Designing a small binder for a TNase-like domain-containing protein

The target is a TNase-like domain-containing protein from Betaproteobacteria: MKHSFRKAVTLYATLLFAFGLAAPGLAQQRAATGPVTGVSDGDTFYMVIDGERVRLRLAQIDAPEKAQPFGRRAEQSLRDLIGKRKVTVTWAQADQYGRPVVQVEADGLNINAEQVRRGFAWAWPRYVTDPRLFDLQAEARAERRGLWADPNPVEPWVWRQVQKNRPR

The starting binder is: MQEEEDEENYRELLSLIARYRAAEGDPEERSKILLEGARLIAEILNENGTKNERVFRAMREFIAVLFGADSSSFRALGRELLRKLERR

This is the structural model for those sequences.
């Protein structure tokens, strides 16, 4: 009896795929656990997935750029959190550069949230799906943590636009 | 072009406010609407803003909705958007 139910579920998914329709609520979620092999900046790192070194982007947050104030400190914060450790990453999509956009967990700690709580990343309103990141950002701002020691910090997504549009 | 974009943004902000009011008693739907509107406001402000007074008024009305939310997270988001609105 249970075998018949499993066959019916499999056929349903196959038929939806065959007609080019995605089943509602069946969004594909990927996961991997593996060693971190490098940290590029405060929201970008590398790990081995299926024998290949993959460049990954932390979801929902934006850290100062390397050339931006606090960029080096944001990188160091991420390195302290995940460097030379095994992490678990989950994602459903890649960004415009082909990087998996990931939620990161290490030793039960939500790394994306921790970067915000420490004041080394912004909750990015365009991409946030967990509004609790704005509580963590408000806490970091009130405590003047990390980048919030600057009374007028610039959002990294604004920084990138300004740098791209600089007159020659 | 910019006039068309301003009109679309104005209508969408008003629609989000109406949808929020209609979603009373549905906190998950309300949270989705608040994130959606905050995203729209952030996009409008990051494009060097707009001069359209109706768009500004609609943004302020939506930020007031964020301040009225029964959630510290959404009130914190409202404060962040207000700072950005006032810096222009």
């Amino acid at each position: 009896m249970k075998h018949s139910f499993r066959k019916a579920v499999t056929l349903y998914a196959t038929l939806l795929f065959a007609f080019g329709l995605a089943a509602p609520g069946l969004a594909q979620q990927r996961a991997a656990t593996g060693p971190v092999t490098g940290v590029s900046d405060g929201d970008t790192f590398y790990m081995v997935i299926d024998g290949e070194r993959v460049r990954l982007r932390l979801a929902q947050i934006d850290a100062p750029e390397k050339a931006q104030p606090f960029g080096r400190r944001a990188e160091q914060s991420l390195r302290d959190l995940i460097g030379k450790r095994k992490v678990t990453v989950t994602w459903a999509q890649a960004d415009q550069y082909g990087r998996p956009v990931v939620q990161v967990e290490a030793d039960g700690l939500n790394i994306n949230a921790e970067q915000v709580r420490r004041g080394f990343a912004w909750a990015w309103p365009r991409y946030v799906t967990d509004p609790r990141l704005f509580d963590l950002q408000a806490e970091a701002r009130a405590e003047r943590r990390g980048l919030w020691a600057d009374p007028n910090p610039v959002e990294p997504w604004v920084w990138r636009q300004v740098q791209k549009n600089r007159p020659r | 072009m910019q006039e068309e974009e301003d009109e679309e943004n104005y209508r969408e902000l008003l629609s989000l406010i109406a949808r929020y009011r209609a979603a009373e008693g549905d906190p998950e739907e309300r949270s989705k609407i608040l994130l959606e509107g905050a995203r729209l406001i952030a996009e409008i402000l990051n494009e060097n803003g707009t001069k359209n007074e109706r768009v500004f008024r609609a943004m302020r009305e939506f930020i007031a909705v964020l301040f009225g939310a029964d959630s510290s997270s959404f009130r914190a988001l409202g404060r962040e958007l207000l700072r950005k609105l006032e810096r222009r």

All structures and binding effects here are computed estimates that only experiments could confirm.

Which way does predicted affinity move with the binder changes Glu43→Gln and Ala76→Glu? Sharply downward, and no reliable bound structure emerges. In the starting design, Glu43 on helix 2 forms a salt bridge with the target's Arg126, and Ala76 on helix 4 rests against the target's Phe134. Glutamine gives up the charge, while glutamate brings one to a nonpolar contact; either could contribute.

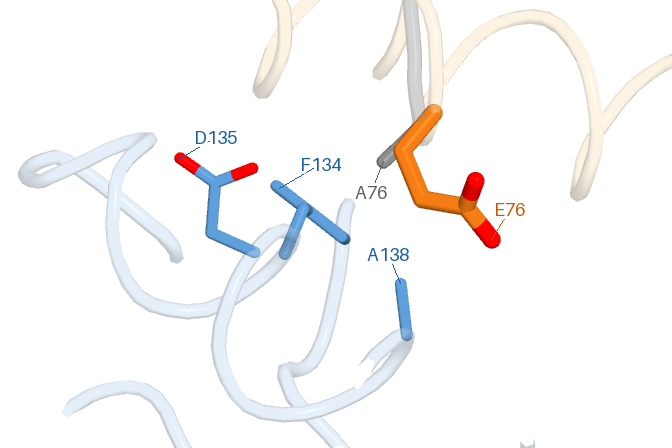
Ala76→Glu, overlaid on the earlier pose near target Phe134, Asp135 and Ala138, with the old side chain gray, the new one orange and target residues blue. Throughout, dashed lines are the polar contacts of just the one model drawn; the text follows the consensus of the predictions, so the two can differ.

Is the Leu35→Thr and Ser73→Ala variant a weaker binder than the current lead, still the starting design? Yes, it is predicted to be much weaker, with no dependable placement. Leu35 on helix 2 touches the target's Thr129 and Pro131, and Ser73 on helix 4 hydrogen-bonds to its Asp135. Threonine offers less nonpolar surface, and alanine lacks serine's hydroxyl.

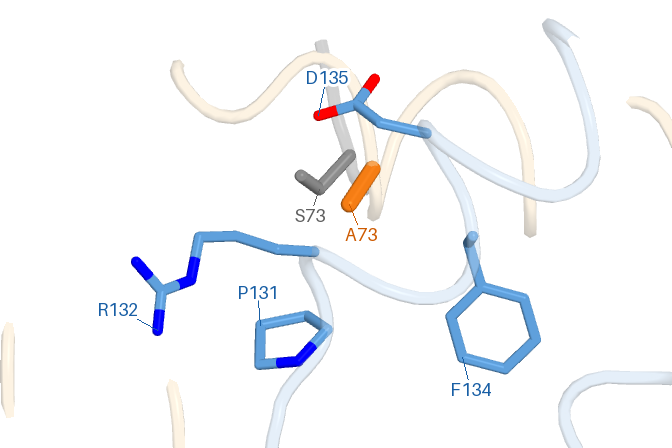
Ser73→Ala, overlaid on the earlier pose near target Pro131, Arg132, Phe134 and Asp135.

Were the binder to carry Phe74→Leu and Arg87→Leu, how would it fare? Likely far worse than the current lead, and its position on the target becomes uncertain. Both sit on helix 4, where Phe74 lies against the target's Pro131 and Arg87 pairs with its Glu155. Leucine can supply neither an aromatic face for the proline nor a charge for the glutamate.

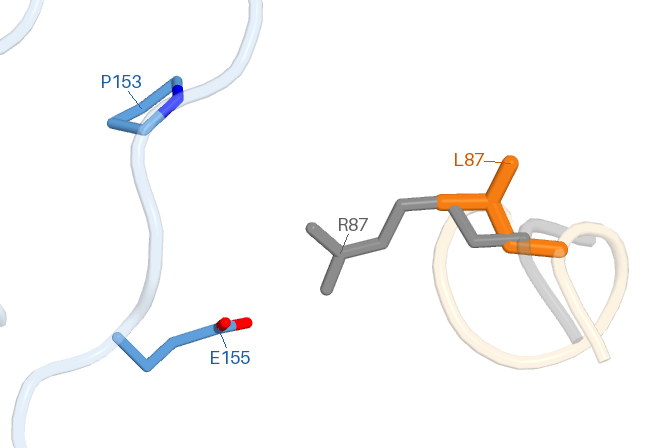
Arg87→Leu, overlaid on the earlier pose near target Pro153 and Glu155.

Where does the variant with Leu35→Ile and Leu77→Glu land? Far below the current lead in predicted binding, without a trustworthy pose. Leu77 on helix 4 meets the target's Phe134, where burying a carboxylate would probably be costly. Isoleucine looks milder, though its branching might disturb the fit against the target's Thr129 and Pro131.

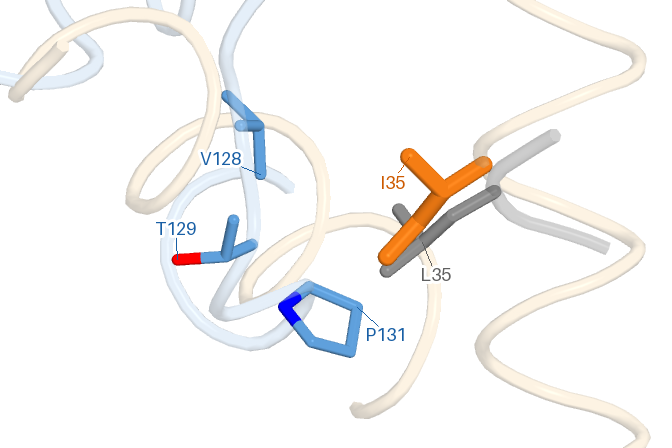
Leu35→Ile, overlaid on the earlier pose near target Val128, Thr129 and Pro131.

Can Glu43→Asp with Leu77→Phe be regarded as beneficial? Yes, predicted binding improves, and this variant becomes the current lead. Asp43 keeps the salt bridge to the target's Arg126. Where leucine reached only the target's Phe134, Phe77 also reaches Pro125, suggesting that the ring fills this nonpolar patch better, although the two changes were not tested separately. The binder's Ser73 and Glu80 gain packing, while its Leu35 and Arg39 lose some.

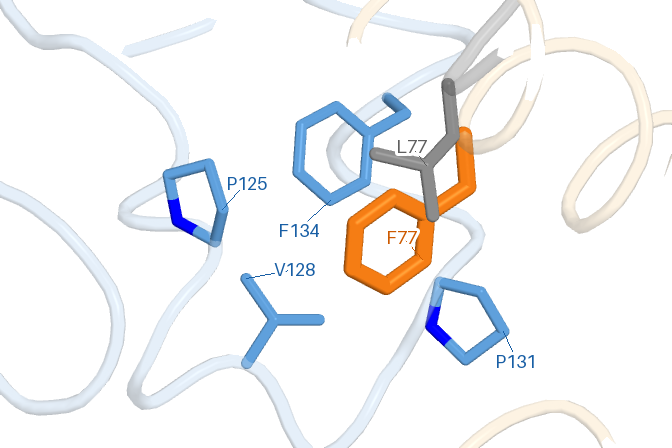
Leu77→Phe beside target Pro125, Val128, Pro131 and Phe134.

Do Glu47→Asp and Phe74→Arg affect binding? They seem to: modelled binding weakens greatly, and the binder adopts a different pose. Glu47, in the loop after helix 2, had a salt bridge with the target's Arg126, whereas Asp47 only grazes its Arg166. Position 74 leaves the target's Pro131, and the arginine contacts Asn152 and Val154 instead. A shorter acid and a lost ring may both undermine the original arrangement.

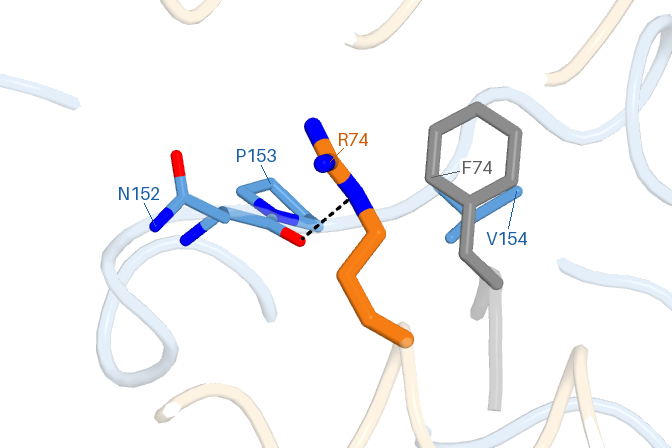
Phe74→Arg near target Asn152, Pro153 and Val154, with the old binder overlaid on the new pose.

In which direction do Ala42→Val and Arg87→Ser take predicted affinity? Steeply down, leaving no convincing complex. Ala42 on helix 2 sits against the target's Pro125 and Arg126, where branched valine may be too bulky. Serine, short and neutral, cannot replace Arg87's salt bridge to the target's Glu155.

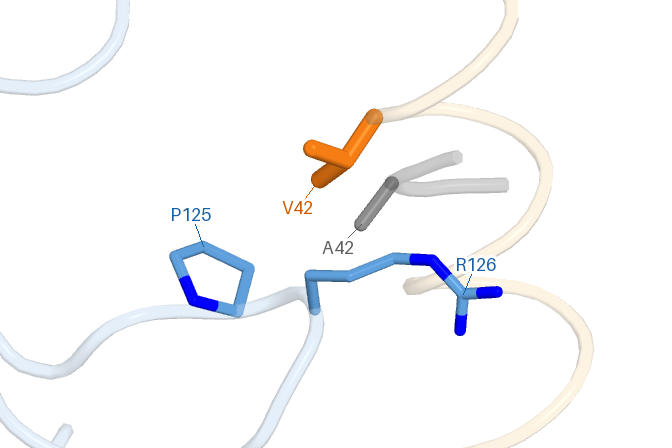
Ala42→Val beside target Pro125 and Arg126.

Is the variant with Ala42→Lys and Ala76→Tyr worse than the current lead? Yes, far worse by prediction, and it finds no reliable pose. Both changes put large side chains where a methyl group meets the target, so crowding is plausible. Lysine also brings positive charge toward the target's Arg126, while tyrosine must find room beside its Phe134.

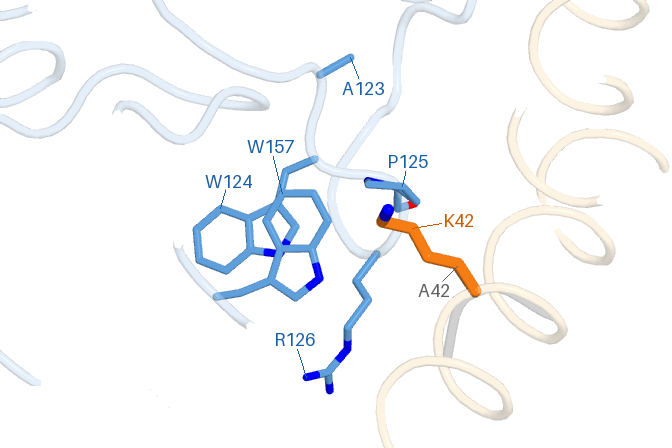
Ala42→Lys, overlaid on the earlier pose near target Ala123, Trp124, Pro125, Arg126 and Trp157.

How would a binder with Ala38→Gly and Ala42→Gly fare? Likely better, and it takes over as the current lead. On helix 2, Ala38 had no steady contact and Ala42 pressed on the target's Pro125 and Arg126. Now both glycines brush Pro125, and Gly42 also brushes Arg126. Glycine usually destabilizes helices, but here it may allow a closer approach: the binder's Arg39 and Phe77 gain packing on the target's Val128, and its Asn46 on Trp157. This comes despite lost hydrogen bonds from binder Arg39 and Ser72 to target Arg126 and Asp135, respectively.

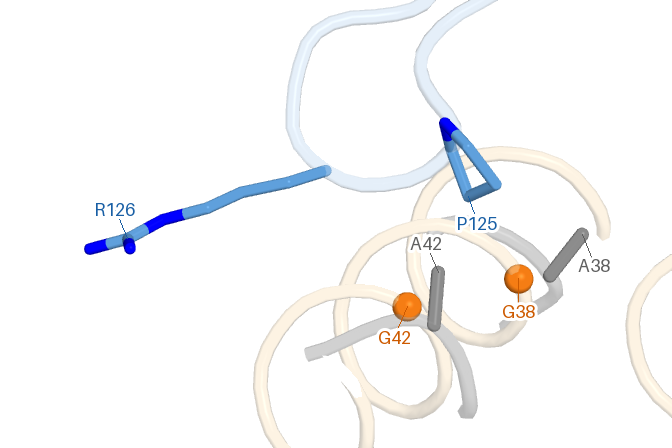
Ala42→Gly and Ala38→Gly beside target Pro125 and Arg126.

Where do Ala76→Pro and Arg83→Ala leave the design? Far below the current lead in the prediction, with its placement unresolved. Proline probably distorts helix 4 just where it meets the target's Phe134. Arg83, on the same helix, lies against the target's Arg141, so alanine removes a possible charge repulsion but also that packing.

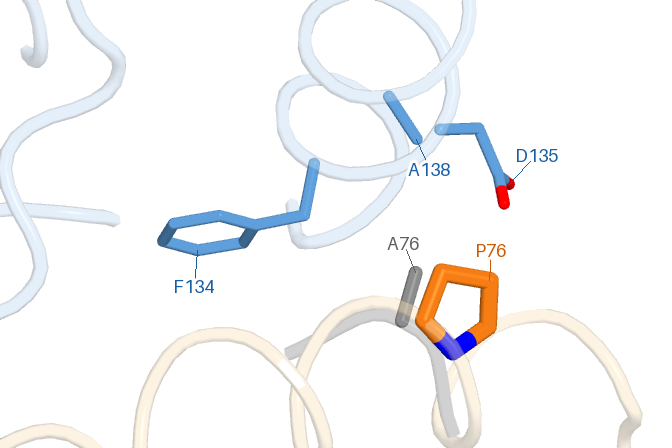
Ala76→Pro, overlaid on the earlier pose near target Phe134, Asp135 and Ala138.

Are Ser73→Trp and Arg83→Asp beneficial together? No, they are predicted to be highly detrimental, and no credible pose is found. Ser73 nestles against the target's Pro131 and Arg132 while hydrogen-bonding to Asp135, a niche that tryptophan probably overfills. Asp83 could in principle attract the target's Arg141, but any such benefit fails to rescue the pair.

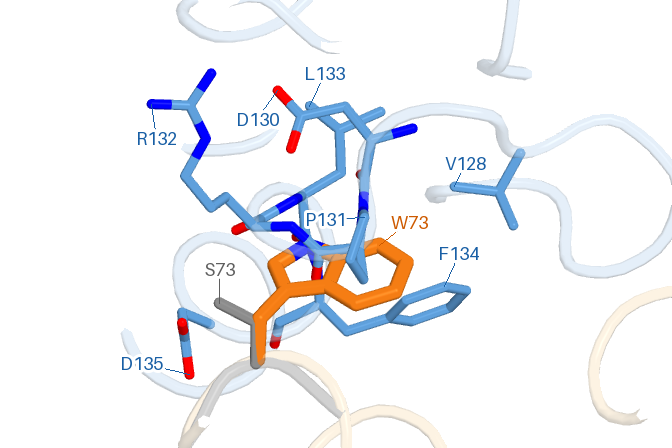
Ser73→Trp, overlaid on the earlier pose near target Val128 and the stretch from Asp130 to Asp135.

Do Glu36→Ala and Asp43→Glu make a difference? They seem to: predicted binding improves, making this the current lead. Position 36 on helix 2 has no steady target contact before or after. The restored Glu43 still lies against the target's Arg126 but lacks Asp43's salt bridge, while the binder's Arg39 gains a hydrogen bond to the target's Tyr127 backbone. The contacts only partly explain the gain; both new residues favor helices, which might steady helix 2.

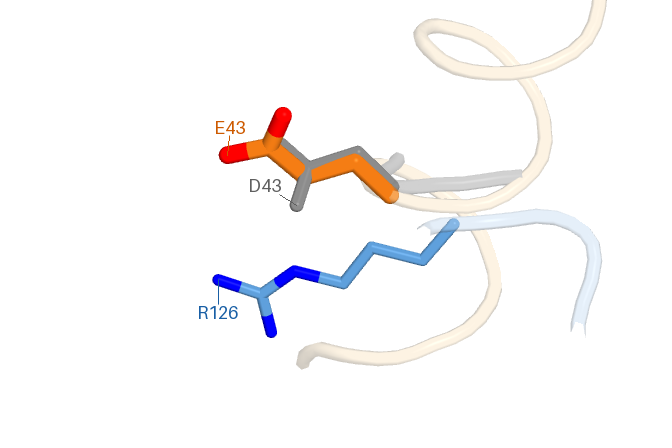
Asp43→Glu beside target Arg126.

Which way does predicted affinity go with Phe77→Tyr and Arg83→Tyr? A long way down. Tyr77 keeps the target's Pro125 and Phe134 but loses Val128, while Tyr83 packs against its Arg141 as arginine did. The binder's Leu35 also loses Val128, and its Arg39 loses hydrogen bonds to the Tyr127 and Val128 backbone. The added hydroxyl at 77 may unsettle this nonpolar cluster, and a new hydrogen bond from binder Arg87 to target Asn152 does not compensate.

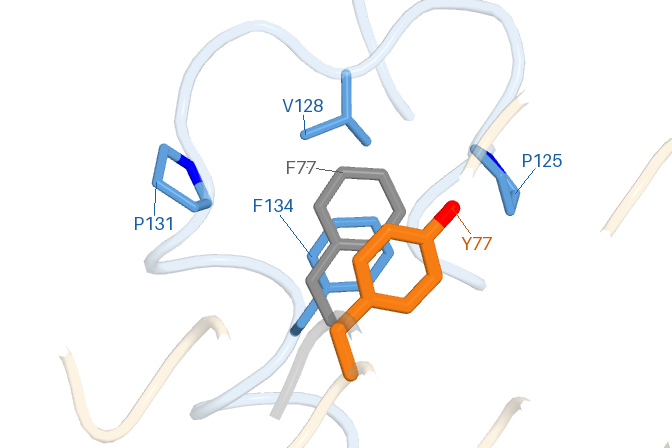
Phe77→Tyr beside target Pro125, Val128, Pro131 and Phe134.

Does the Asn48→Ile and Thr50→Ser variant bind worse than the current lead? Yes, it is expected to bind far worse, with no well-defined pose. Neither original residue steadily touches the target, so contacts do not explain this. Both lie in the loop after helix 2, whose shape may depend on a turn that asparagine accommodates better than isoleucine.

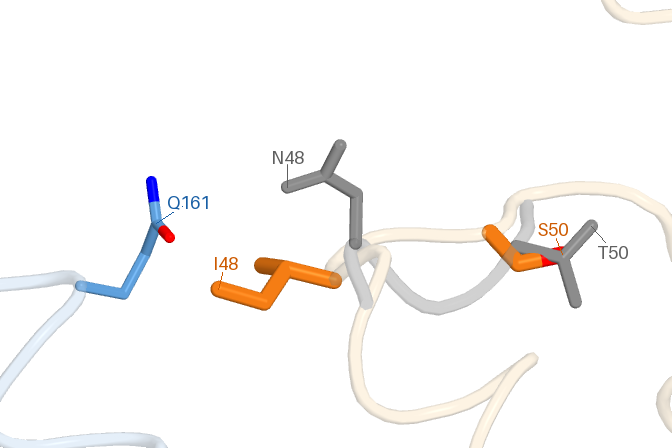
Asn48→Ile and Thr50→Ser, overlaid on the earlier pose near target Gln161.

Were the binder to carry Asn46→Asp and Ala76→Ile, how would it compare? Likely far worse than the current lead. On helix 2, Asp46 keeps asparagine's hydrogen bonds to the target's Trp124 and Trp157 but stops packing against Trp157. Ile76 touches the target's Asp135 as well as Phe134, and the binder's Glu80 loses its hydrogen bond to the target's Gln137. Charge beside the tryptophans or extra bulk at 76 could be responsible.

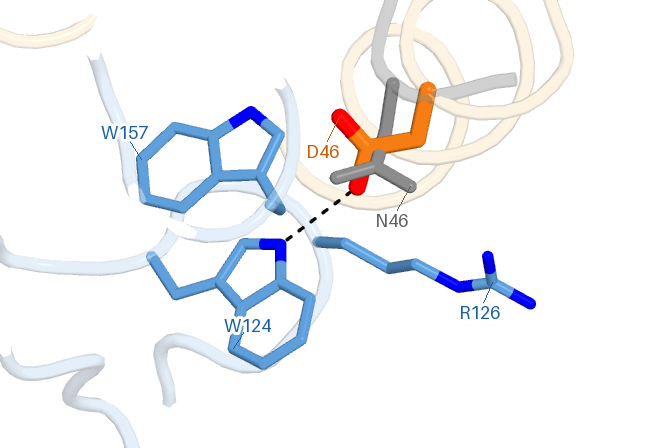
Asn46→Asp beside target Trp124, Arg126 and Trp157.

Where does the variant with Arg19→Ala and Arg57→Glu land? About on par in predicted binding, so the current lead stays. These positions, on helices 1 and 3, make no steady target contact in either form, which probably explains why even a charge reversal is tolerated.

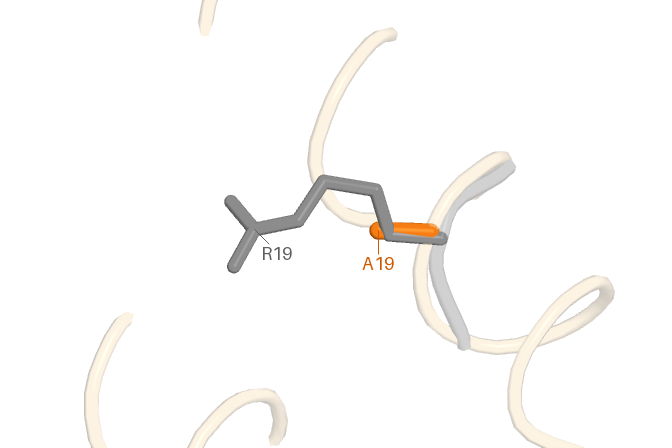
Arg19→Ala, with no target residue close enough to be drawn.

Can Arg39→Gln with Phe74→Met be counted as beneficial? No, predicted binding weakens. Arg39 on helix 2 packs against the target's Tyr127 and Val128 and hydrogen-bonds to both backbones; the shorter glutamine keeps only the bond to Val128. Met74 still touches the target's Pro131. The binder's Leu35 and Phe77 also lose Val128, and its Glu47 loses the salt bridge to Arg126, suggesting a wider loosening.

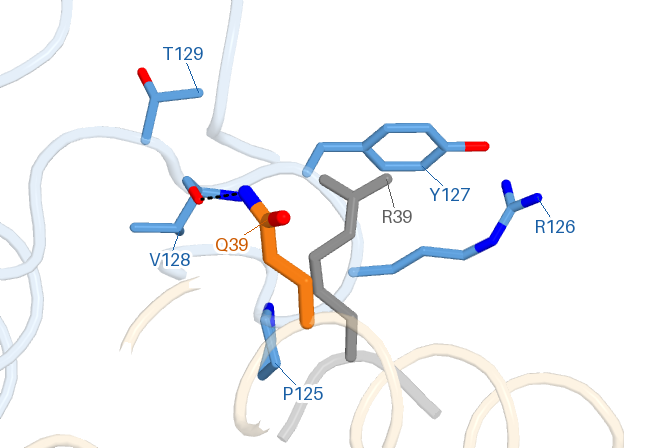
Arg39→Gln beside target Pro125, Arg126, Tyr127, Val128 and Thr129.

The best design overall carries Glu36→Ala, Ala38→Gly, Ala42→Gly and Leu77→Phe, with position 43 back at glutamate. It is predicted to bind far better than the start, through a confidently modelled interface: MQEEEDEENYRELLSLIARYRAAEGDPEERSKILLAGGRLIGEILNENGTKNERVFRAMREFIAVLFGADSSSFRAFGRELLRKLERR

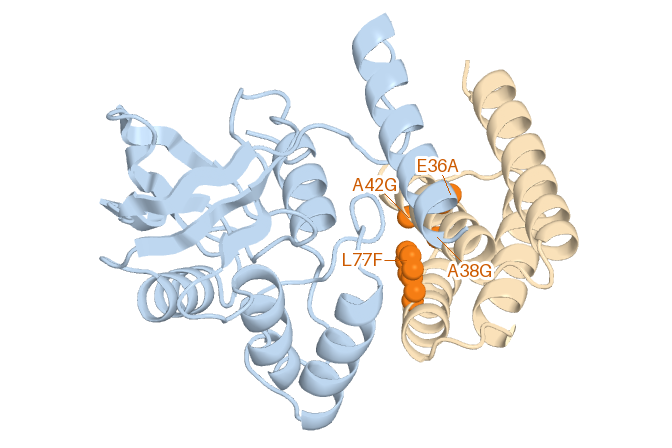
The final complex, with the target pale blue, the binder pale orange and side chains that differ from the start as orange spheres.

What does this target want from a binder? Because changes came in pairs, individual preferences are inferences. On helix 4, the predictions favor Phe77 against the target's Pro125, Val128 and Phe134, with Phe74 on Pro131, a small Ala76 on Phe134 and Ser73 bonding to Asp135. Farther along, the binder's Glu80 pairs with the target's Arg141, and its Lys84 and Arg87 with Glu155.

On helix 2, they favor glycines at 38 and 42 facing the target's Pro125, nonpolar Leu35 against Val128 and Thr129, a long Arg39 reaching the Tyr127 and Val128 backbone, and neutral Asn46 bonding to Trp124 and Trp157. The binder's Glu43 and Glu47 attend the target's Arg126, by packing and a salt bridge respectively. The predictions argue against bulk at binder positions 42, 73 and 76, charge or a hydroxyl at 77, proline within helix 4, and disturbing the loop at 48 and 50.